# Mutations in a minibinder against an SMI1/KNR4 family protein

The binder covered a mixed surface on an SMI1/KNR4 family protein from Gammaproteobacteria: a helical stretch bearing aromatic and acidic side chains, a partly hydrophobic patch of strands, and the surrounding loops.

Target sequence: MSMKNSNSILPLPEHPNEYGQDENWPLIDGQRSFPKDYIDFITQYGTGRLADFITIFNPFSKDDNLNFFRQKEWIIEDFQSFVDSDPDYYPFILYPDTNGLLPIGVTDNGDYIFWVASSDNSDLWNIAVIAARAPEVEYRKENFSDFLEGVLSKTIKCVSFPDSFPSKKIEFSSF

Starting binder, 67 residues: GLLRHEIREIIYFAKLYLRFGGVVGQDLPKFQENMQYMKELAAREGVDIDALTDEELEEYVKELEAR

Predicted starting complex, target first:
């Protein structure tokens, strides 16, 4: 379940940025730990752009636009407002409610990537994706590391992503 | 006038641009289509998104949120 199986698919950057060296990991909301595979990802890769398409928010980022906690606050507020204005059209719930969506990343096309907070054990959380311009949620059966490995190796297909993803050069570009 | 969901689409894509425009690849065709869609919606009420500074776009978004 760690990102170790993904290193052959996504080479490690030579100089990762904001990878949490000598930092204590915070809790998500004072109670729940981050998933171990996500911790491994941030520790190895830091802040950057994955496969020229995906940006994963990082709790250690100094850029509010890339910081996990700032984006959690802003994206949840935005999507909660949409749900409140038209709950039949937006049939999902936001973290911290049970099975609520917790934002973790964004794509170059404006799709948002989430965890589904299904239990207090964050290692059990699976991925969901909301494509830009669409309210439907693509619920995945994979956790964070299995999702990334699967889409990069093309062993799974995320309908919300372009058919051409990933490109032939699968790289992590540090910010 | 704009429909309620069209107002939400402007808010969505304006915030995407303001938060991530320096990070995401703006040369992707779907990203460009989404930005153009937002611009067309705003134009229906006489707002030229391309003429706005980032600060003016932020103010427009706040106004839209208050509707």

The binder's first helix lay against target Asp78, Phe82, Val106 and Tyr112, while the following loop and second helix reached target Asp108, Asn109 and Arg133. All structures and effects came from a model's prediction of the interface, not from measurement. Each trial mutated the best binder so far, called the reference, and was compared with it.

## Trial 1: R19E+Y37R

R19E+Y37R was predicted to be severely damaging. Binder Arg19 had formed a salt bridge with target Asp78, and binder Tyr37 had rested against target Arg133. The variant could not be placed reliably, but both mutations plausibly brought like charges together.

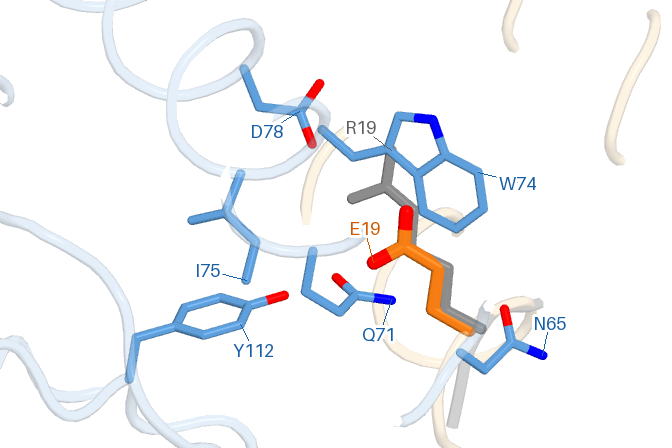
R19E overlaid on the reference pose near target Asn65, Trp74 and Asp78, with the old side chain gray, the new one orange and target residues blue. Throughout, dashed lines are the polar contacts of just the one model drawn; the text counts only contacts that most of the models share.

## Trial 2: E9L+F20H

By the model, E9L+F20H made the design far less likely to bind. Binder Leu9 leaned on target Arg133, which the glutamate had only grazed. Binder His20 kept the phenylalanine's target neighbours, Phe57, Gln71, Val106 and Tyr112, and added hydrogen bonds, which may not have repaid the cost of burying a polar ring.

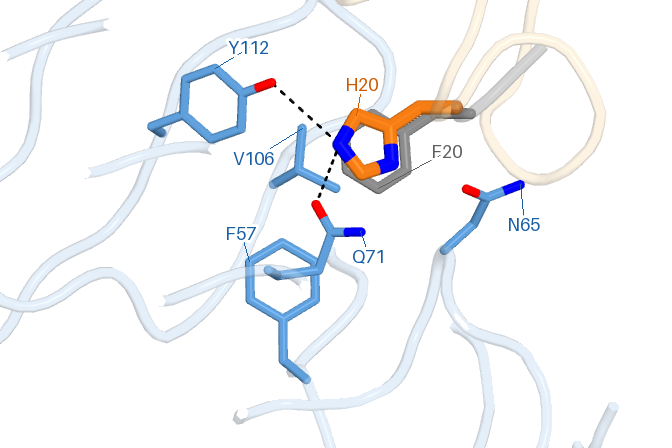
F20H among target Phe57, Gln71, Val106 and Tyr112.

## Trial 3: L16S+G25W

L16S+G25W was predicted to diminish binding sharply. Binder Ser16 exchanged packing against target Gly110 for a hydrogen bond to target Tyr112. Binder Trp25 spread over target Val106, Thr107 and Asp108 but lost the glycine's backbone hydrogen bond to that aspartate. Either lost hydrophobic contact or a crowded loop could have been responsible.

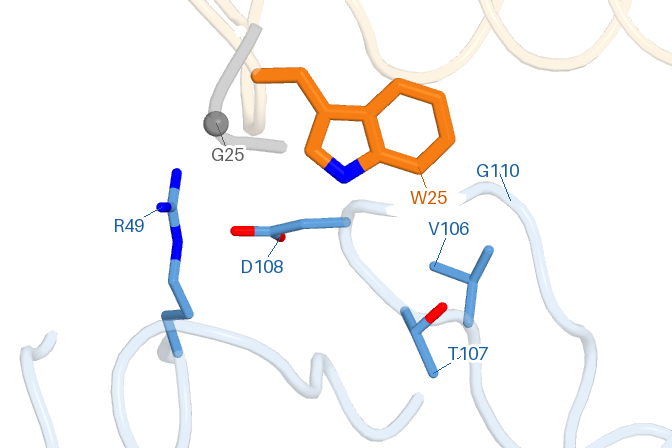
G25W beside target Val106, Thr107 and Asp108.

## Trial 4: E9Q+N34H

E9Q+N34H was predicted to be tolerated, leaving the reference unchanged. Binder position 9 remained peripheral. Binder His34 preserved the hydrogen bond to the backbone of target Asn109 and added contact with target Ala132 and Arg133, without net benefit.

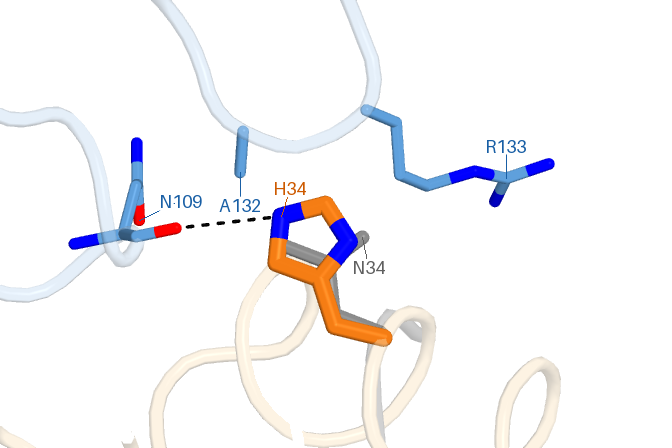
N34H with target Asn109, Ala132 and Arg133.

## Trial 5: F20H

F20H alone was predicted to be damaging. Binder His20 hydrogen-bonded to target Gln71 and the Asn65 backbone, yet this largely hydrophobic pocket apparently preferred a nonpolar occupant. The loss was smaller than in trial 2, suggesting that E9L had contributed there.

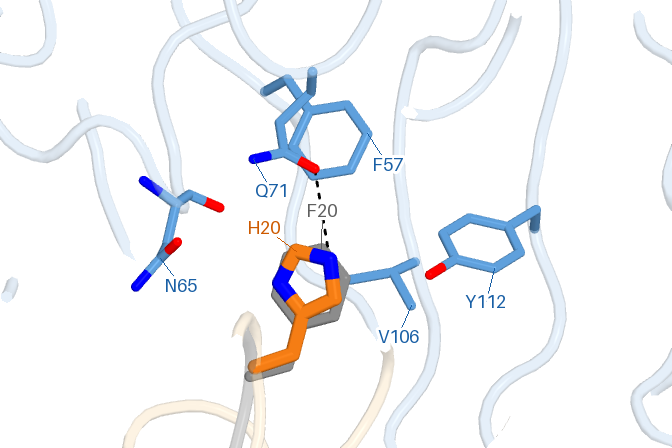
F20H with target Phe57, Asn65, Gln71 and Val106.

## Trial 6: R8N+V23F

R8N+V23F was predicted to boost binding and became the reference. Binder Asn8 gave up the salt bridge to target Asp86 but stayed in contact with target Phe82, Ser85 and Tyr90, while binder Arg4 and His5 engaged the aspartate. Binder Phe23 kept the valine's contacts with target Arg49, Leu66 and Phe175 and also reached Asp63. The ring may have covered this patch better, although neither mutation was tested alone.

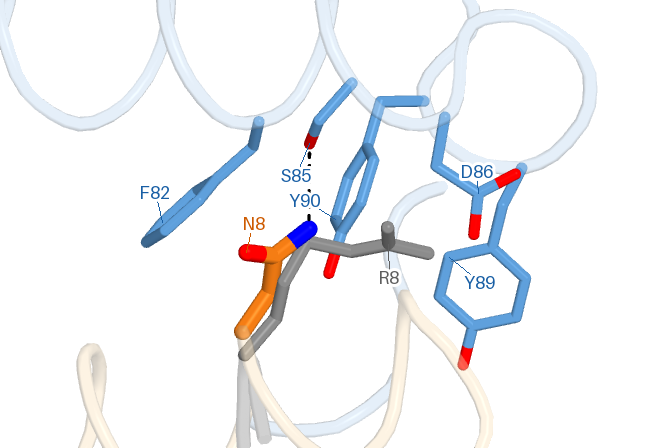
R8N near target Phe82, Ser85, Asp86 and Tyr90.

## Trial 7: L16F

With L16F, the design was more likely to bind, by the model, and the mutation was retained. Binder Leu16 had packed only against target Gly110, whereas the phenylalanine also met target Val106 and Tyr112. Its broad ring probably filled hydrophobic space over the strands.

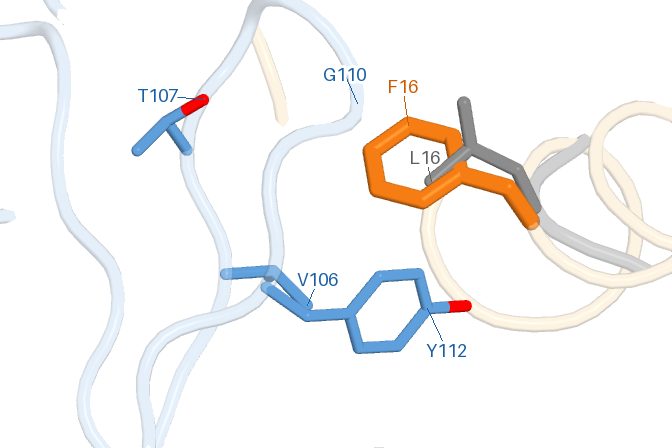
L16F against target Val106, Gly110 and Tyr112.

## Trial 8: R19Q+V24R

R19Q+V24R was predicted to diminish binding. Binder Gln19 gained a hydrogen bond to target Gln71 but lost the salt bridge to Asp78 and the packing against Trp74. Binder Arg24 touched target Asp108 as the valine had, so position 19 seemed the likelier cause.

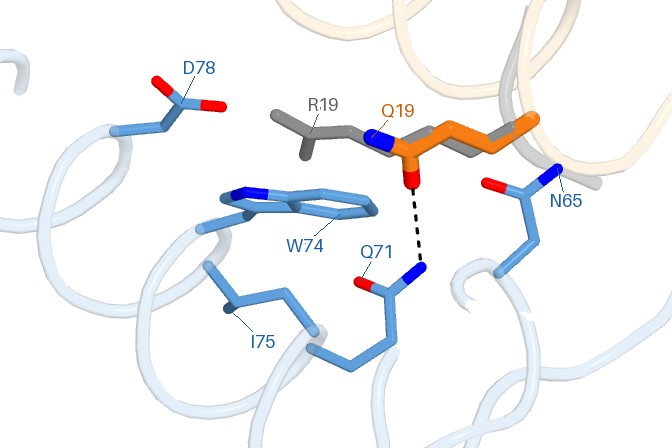
R19Q near target Gln71, Trp74 and Asp78.

## Trial 9: G25N+E65D

G25N+E65D was predicted to be advantageous, and both mutations were carried forward. Binder Asn25 maintained the backbone hydrogen bond to target Asp108. Binder Glu65 had sat close to target Asp78, whereas the shorter aspartate made no persistent contact. Reduced repulsion was a plausible explanation, but the two effects were not separated.

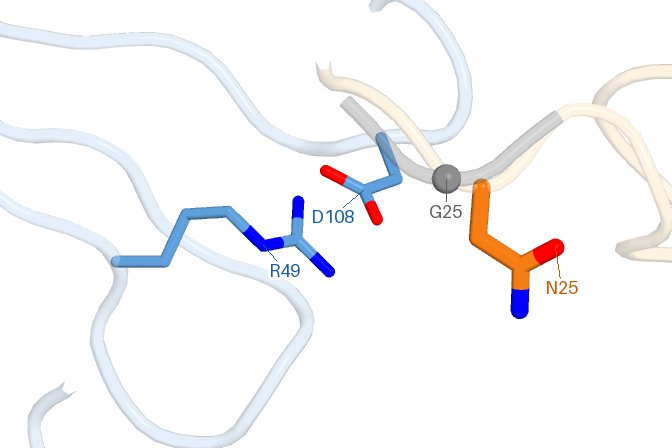
G25N beside target Arg49 and Asp108.

## Trial 10: K15R+F31Y

K15R+F31Y left predicted binding about the same and was not kept. Binder Arg15 preserved the salt bridge to target Asp78. Binder position 31 bonded to target Asn109 through its own backbone, which either aromatic residue could supply.

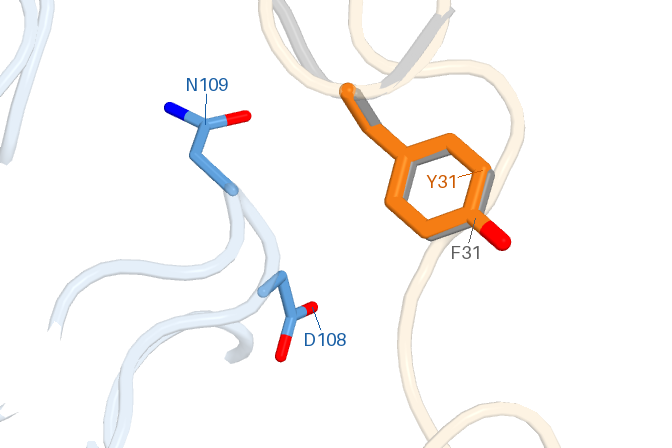
F31Y near target Asp108 and Asn109.

## Trial 11: I11S

I11S was predicted to be neutral, and the reference stood. Binder Ser11 still touched target Phe82, suggesting that this contact did not need a bulky hydrophobic group.

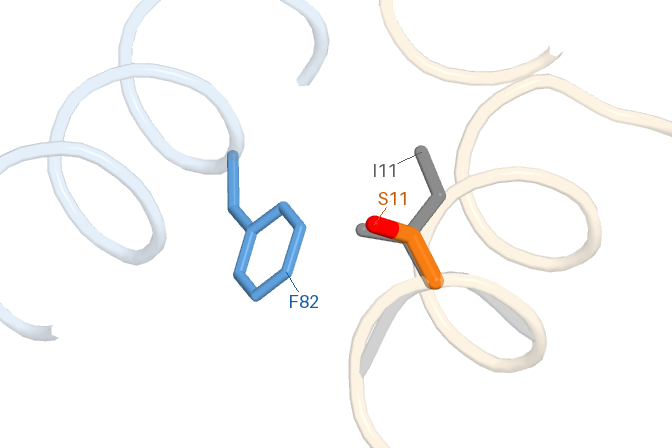
I11S beside target Phe82.

## Trial 12: F16L+R19N

The F16L+R19N variant was less likely to bind, by the model. Binder Leu16 lost target Val106, Asp108 and Tyr112, keeping only Gly110. Binder Asn19 held its backbone bond to target Asn65 but no longer reached Trp74 or Asp78. Both losses probably mattered, in line with trials 7 and 8.

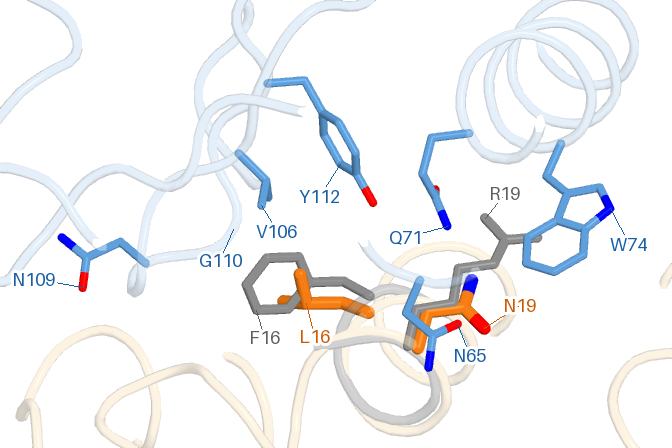
F16L+R19N with target Asn65, Trp74, Val106, Gly110 and Tyr112.

## Trial 13: F16W+N25Y

F16W+N25Y was predicted to be damaging. Binder Trp16 gained a hydrogen bond to the backbone of target Thr107 but lost Val106. Binder Tyr25 kept its backbone bond and added contact with target Arg49 and Asp52. One or both rings may have been too large, though the contacts did not settle this.

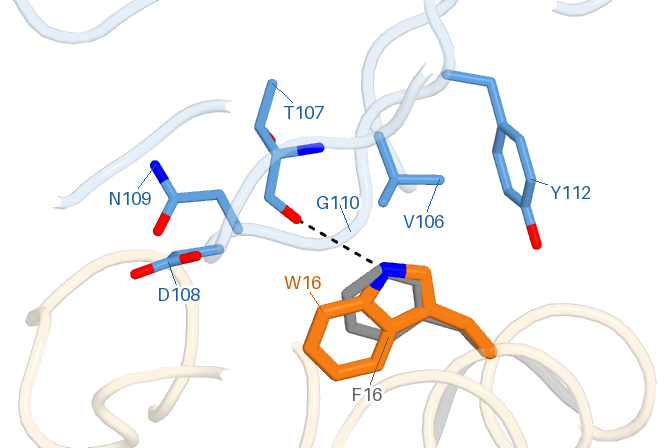
F16W near target Val106, Thr107, Gly110 and Tyr112.

## Trial 14: E9N+Y37H

The E9N+Y37H variant was about as likely to bind as the reference, by the model, and was set aside. Binder Asn9 lost the glutamate's hydrogen bond to target Tyr90, but binder Asn8 formed one, perhaps compensating. Binder His37 lay against target Arg133 as the tyrosine had.

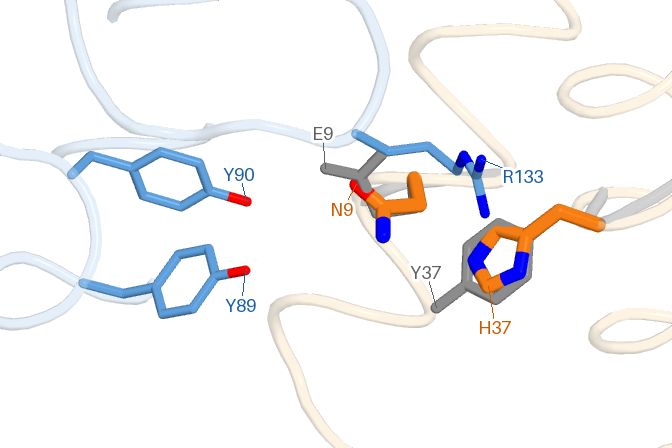
E9N+Y37H with target Tyr89, Tyr90 and Arg133.

## Trial 15: H5R+V24I

H5R+V24I was predicted to be tolerated but was not adopted. Binder Arg5 replaced a backbone hydrogen bond to target Asp86 with a salt bridge, possibly an even trade. Binder Ile24 matched the valine's contact with target Asp108.

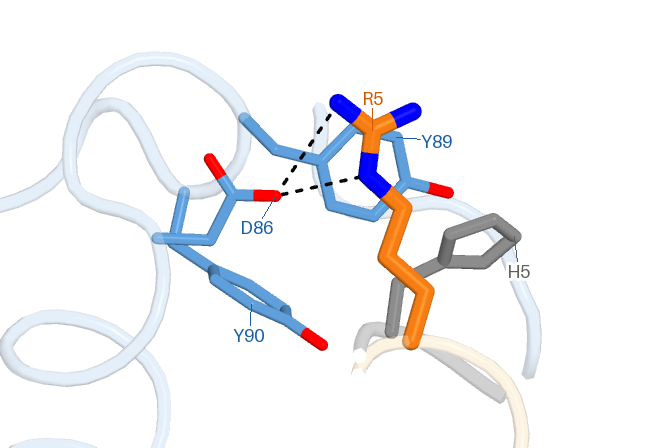
H5R near target Asp86, Tyr89 and Tyr90.

## Trial 16: E9F+V24I

Predicted binding hardly changed with E9F+V24I, so the reference remained. Binder Phe9 traded the hydrogen bond to target Tyr90 for packing against Ala132 and Arg133. Binder Asn8 again bonded to that tyrosine, and binder Ile24 stayed against target Asp108.

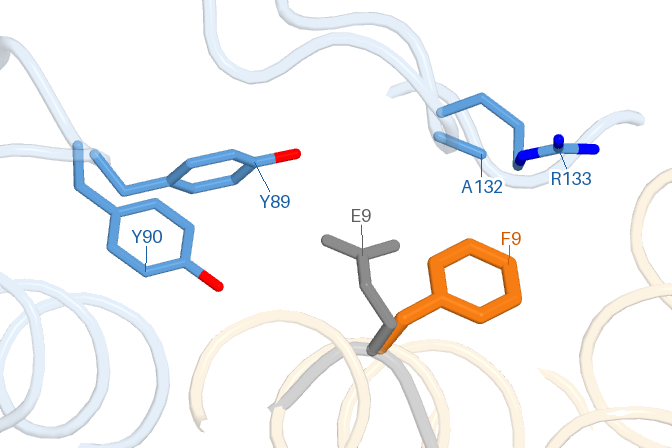
E9F with target Tyr90, Ala132 and Arg133.

## Trial 17: Y12K+F20M

Y12K+F20M was predicted to be tolerated, without displacing the reference. Binder Lys12 retained packing against target Phe79, Phe82 and Tyr112, and hydrogen-bonded to the target backbone at Ala131 and Ala132 instead of Gly110. Binder Met20 touched only target Thr55 and Val106. Long aliphatic segments could apparently stand in for both rings.

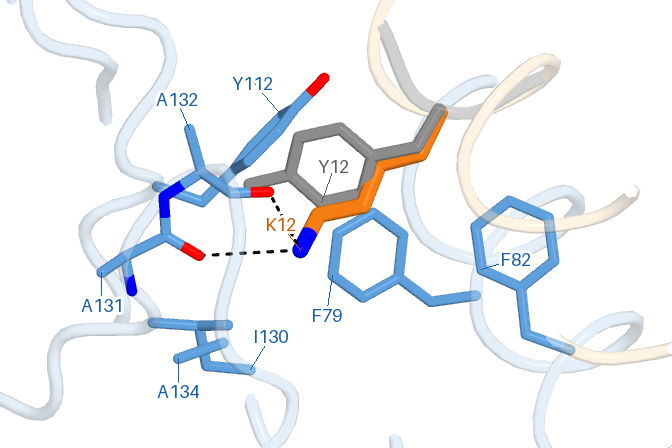
Y12K among target Phe79, Phe82, Tyr112, Ala131 and Ala132.

## Trial 18: I11L

I11L had no appreciable predicted effect and was not retained. Binder Leu11 met target Phe82 as isoleucine and serine had, consistent with a permissive position.

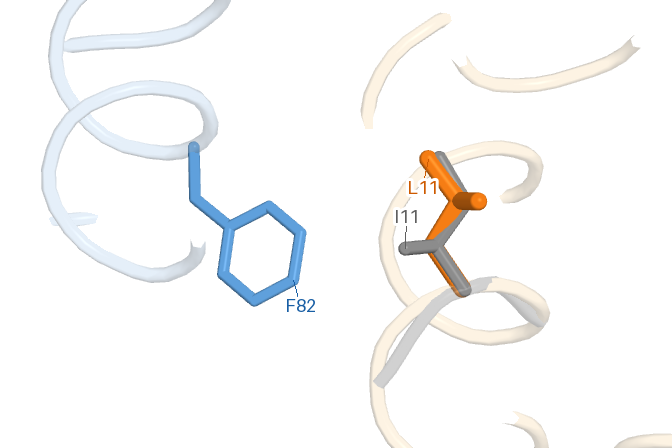
I11L beside target Phe82.

## R8N+L16F+V23F+G25N+E65D

The best design was the reference set in trial 9, carrying R8N+L16F+V23F+G25N+E65D. By the model, it was far more likely to bind than the start, and its interface was predicted with confidence.

Final sequence: GLLRHEINEIIYFAKFYLRFGGFVNQDLPKFQENMQYMKELAAREGVDIDALTDEELEEYVKELDAR

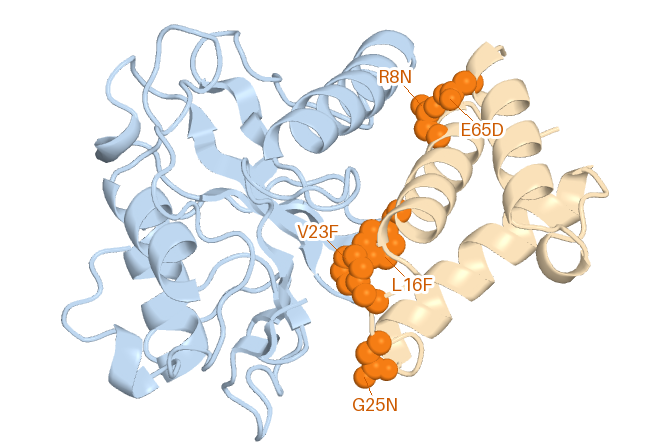
The final complex, with the target pale blue, the binder pale orange and side chains that differ from the start as orange spheres.

The predictions favored a hydrophobic centre on the binder's first helix, with phenylalanine at 16 and a nonpolar residue at 20, over target Val106 and Tyr112. Beside it, they favored binder Arg19 against target Trp74 and Asp78, with lysine or arginine at 15 sharing that aspartate. Binder Asn8 with Phe23, and Asn25 with Asp65, were favored as pairs, with the loop's backbone bonded to target Arg49 and Asp108. Binder position 12 accepted tyrosine or lysine against the target's aromatic residues, and positions 5, 11, 31, 34 and 37 tolerated some variation.

The predictions argued against histidine at binder position 20 and the smaller leucine at 16. On the less direct evidence of paired mutations, they also disfavored replacing Arg19, serine or tryptophan at 16, large aromatic residues at 25, and like charges facing target Asp78 or Arg133.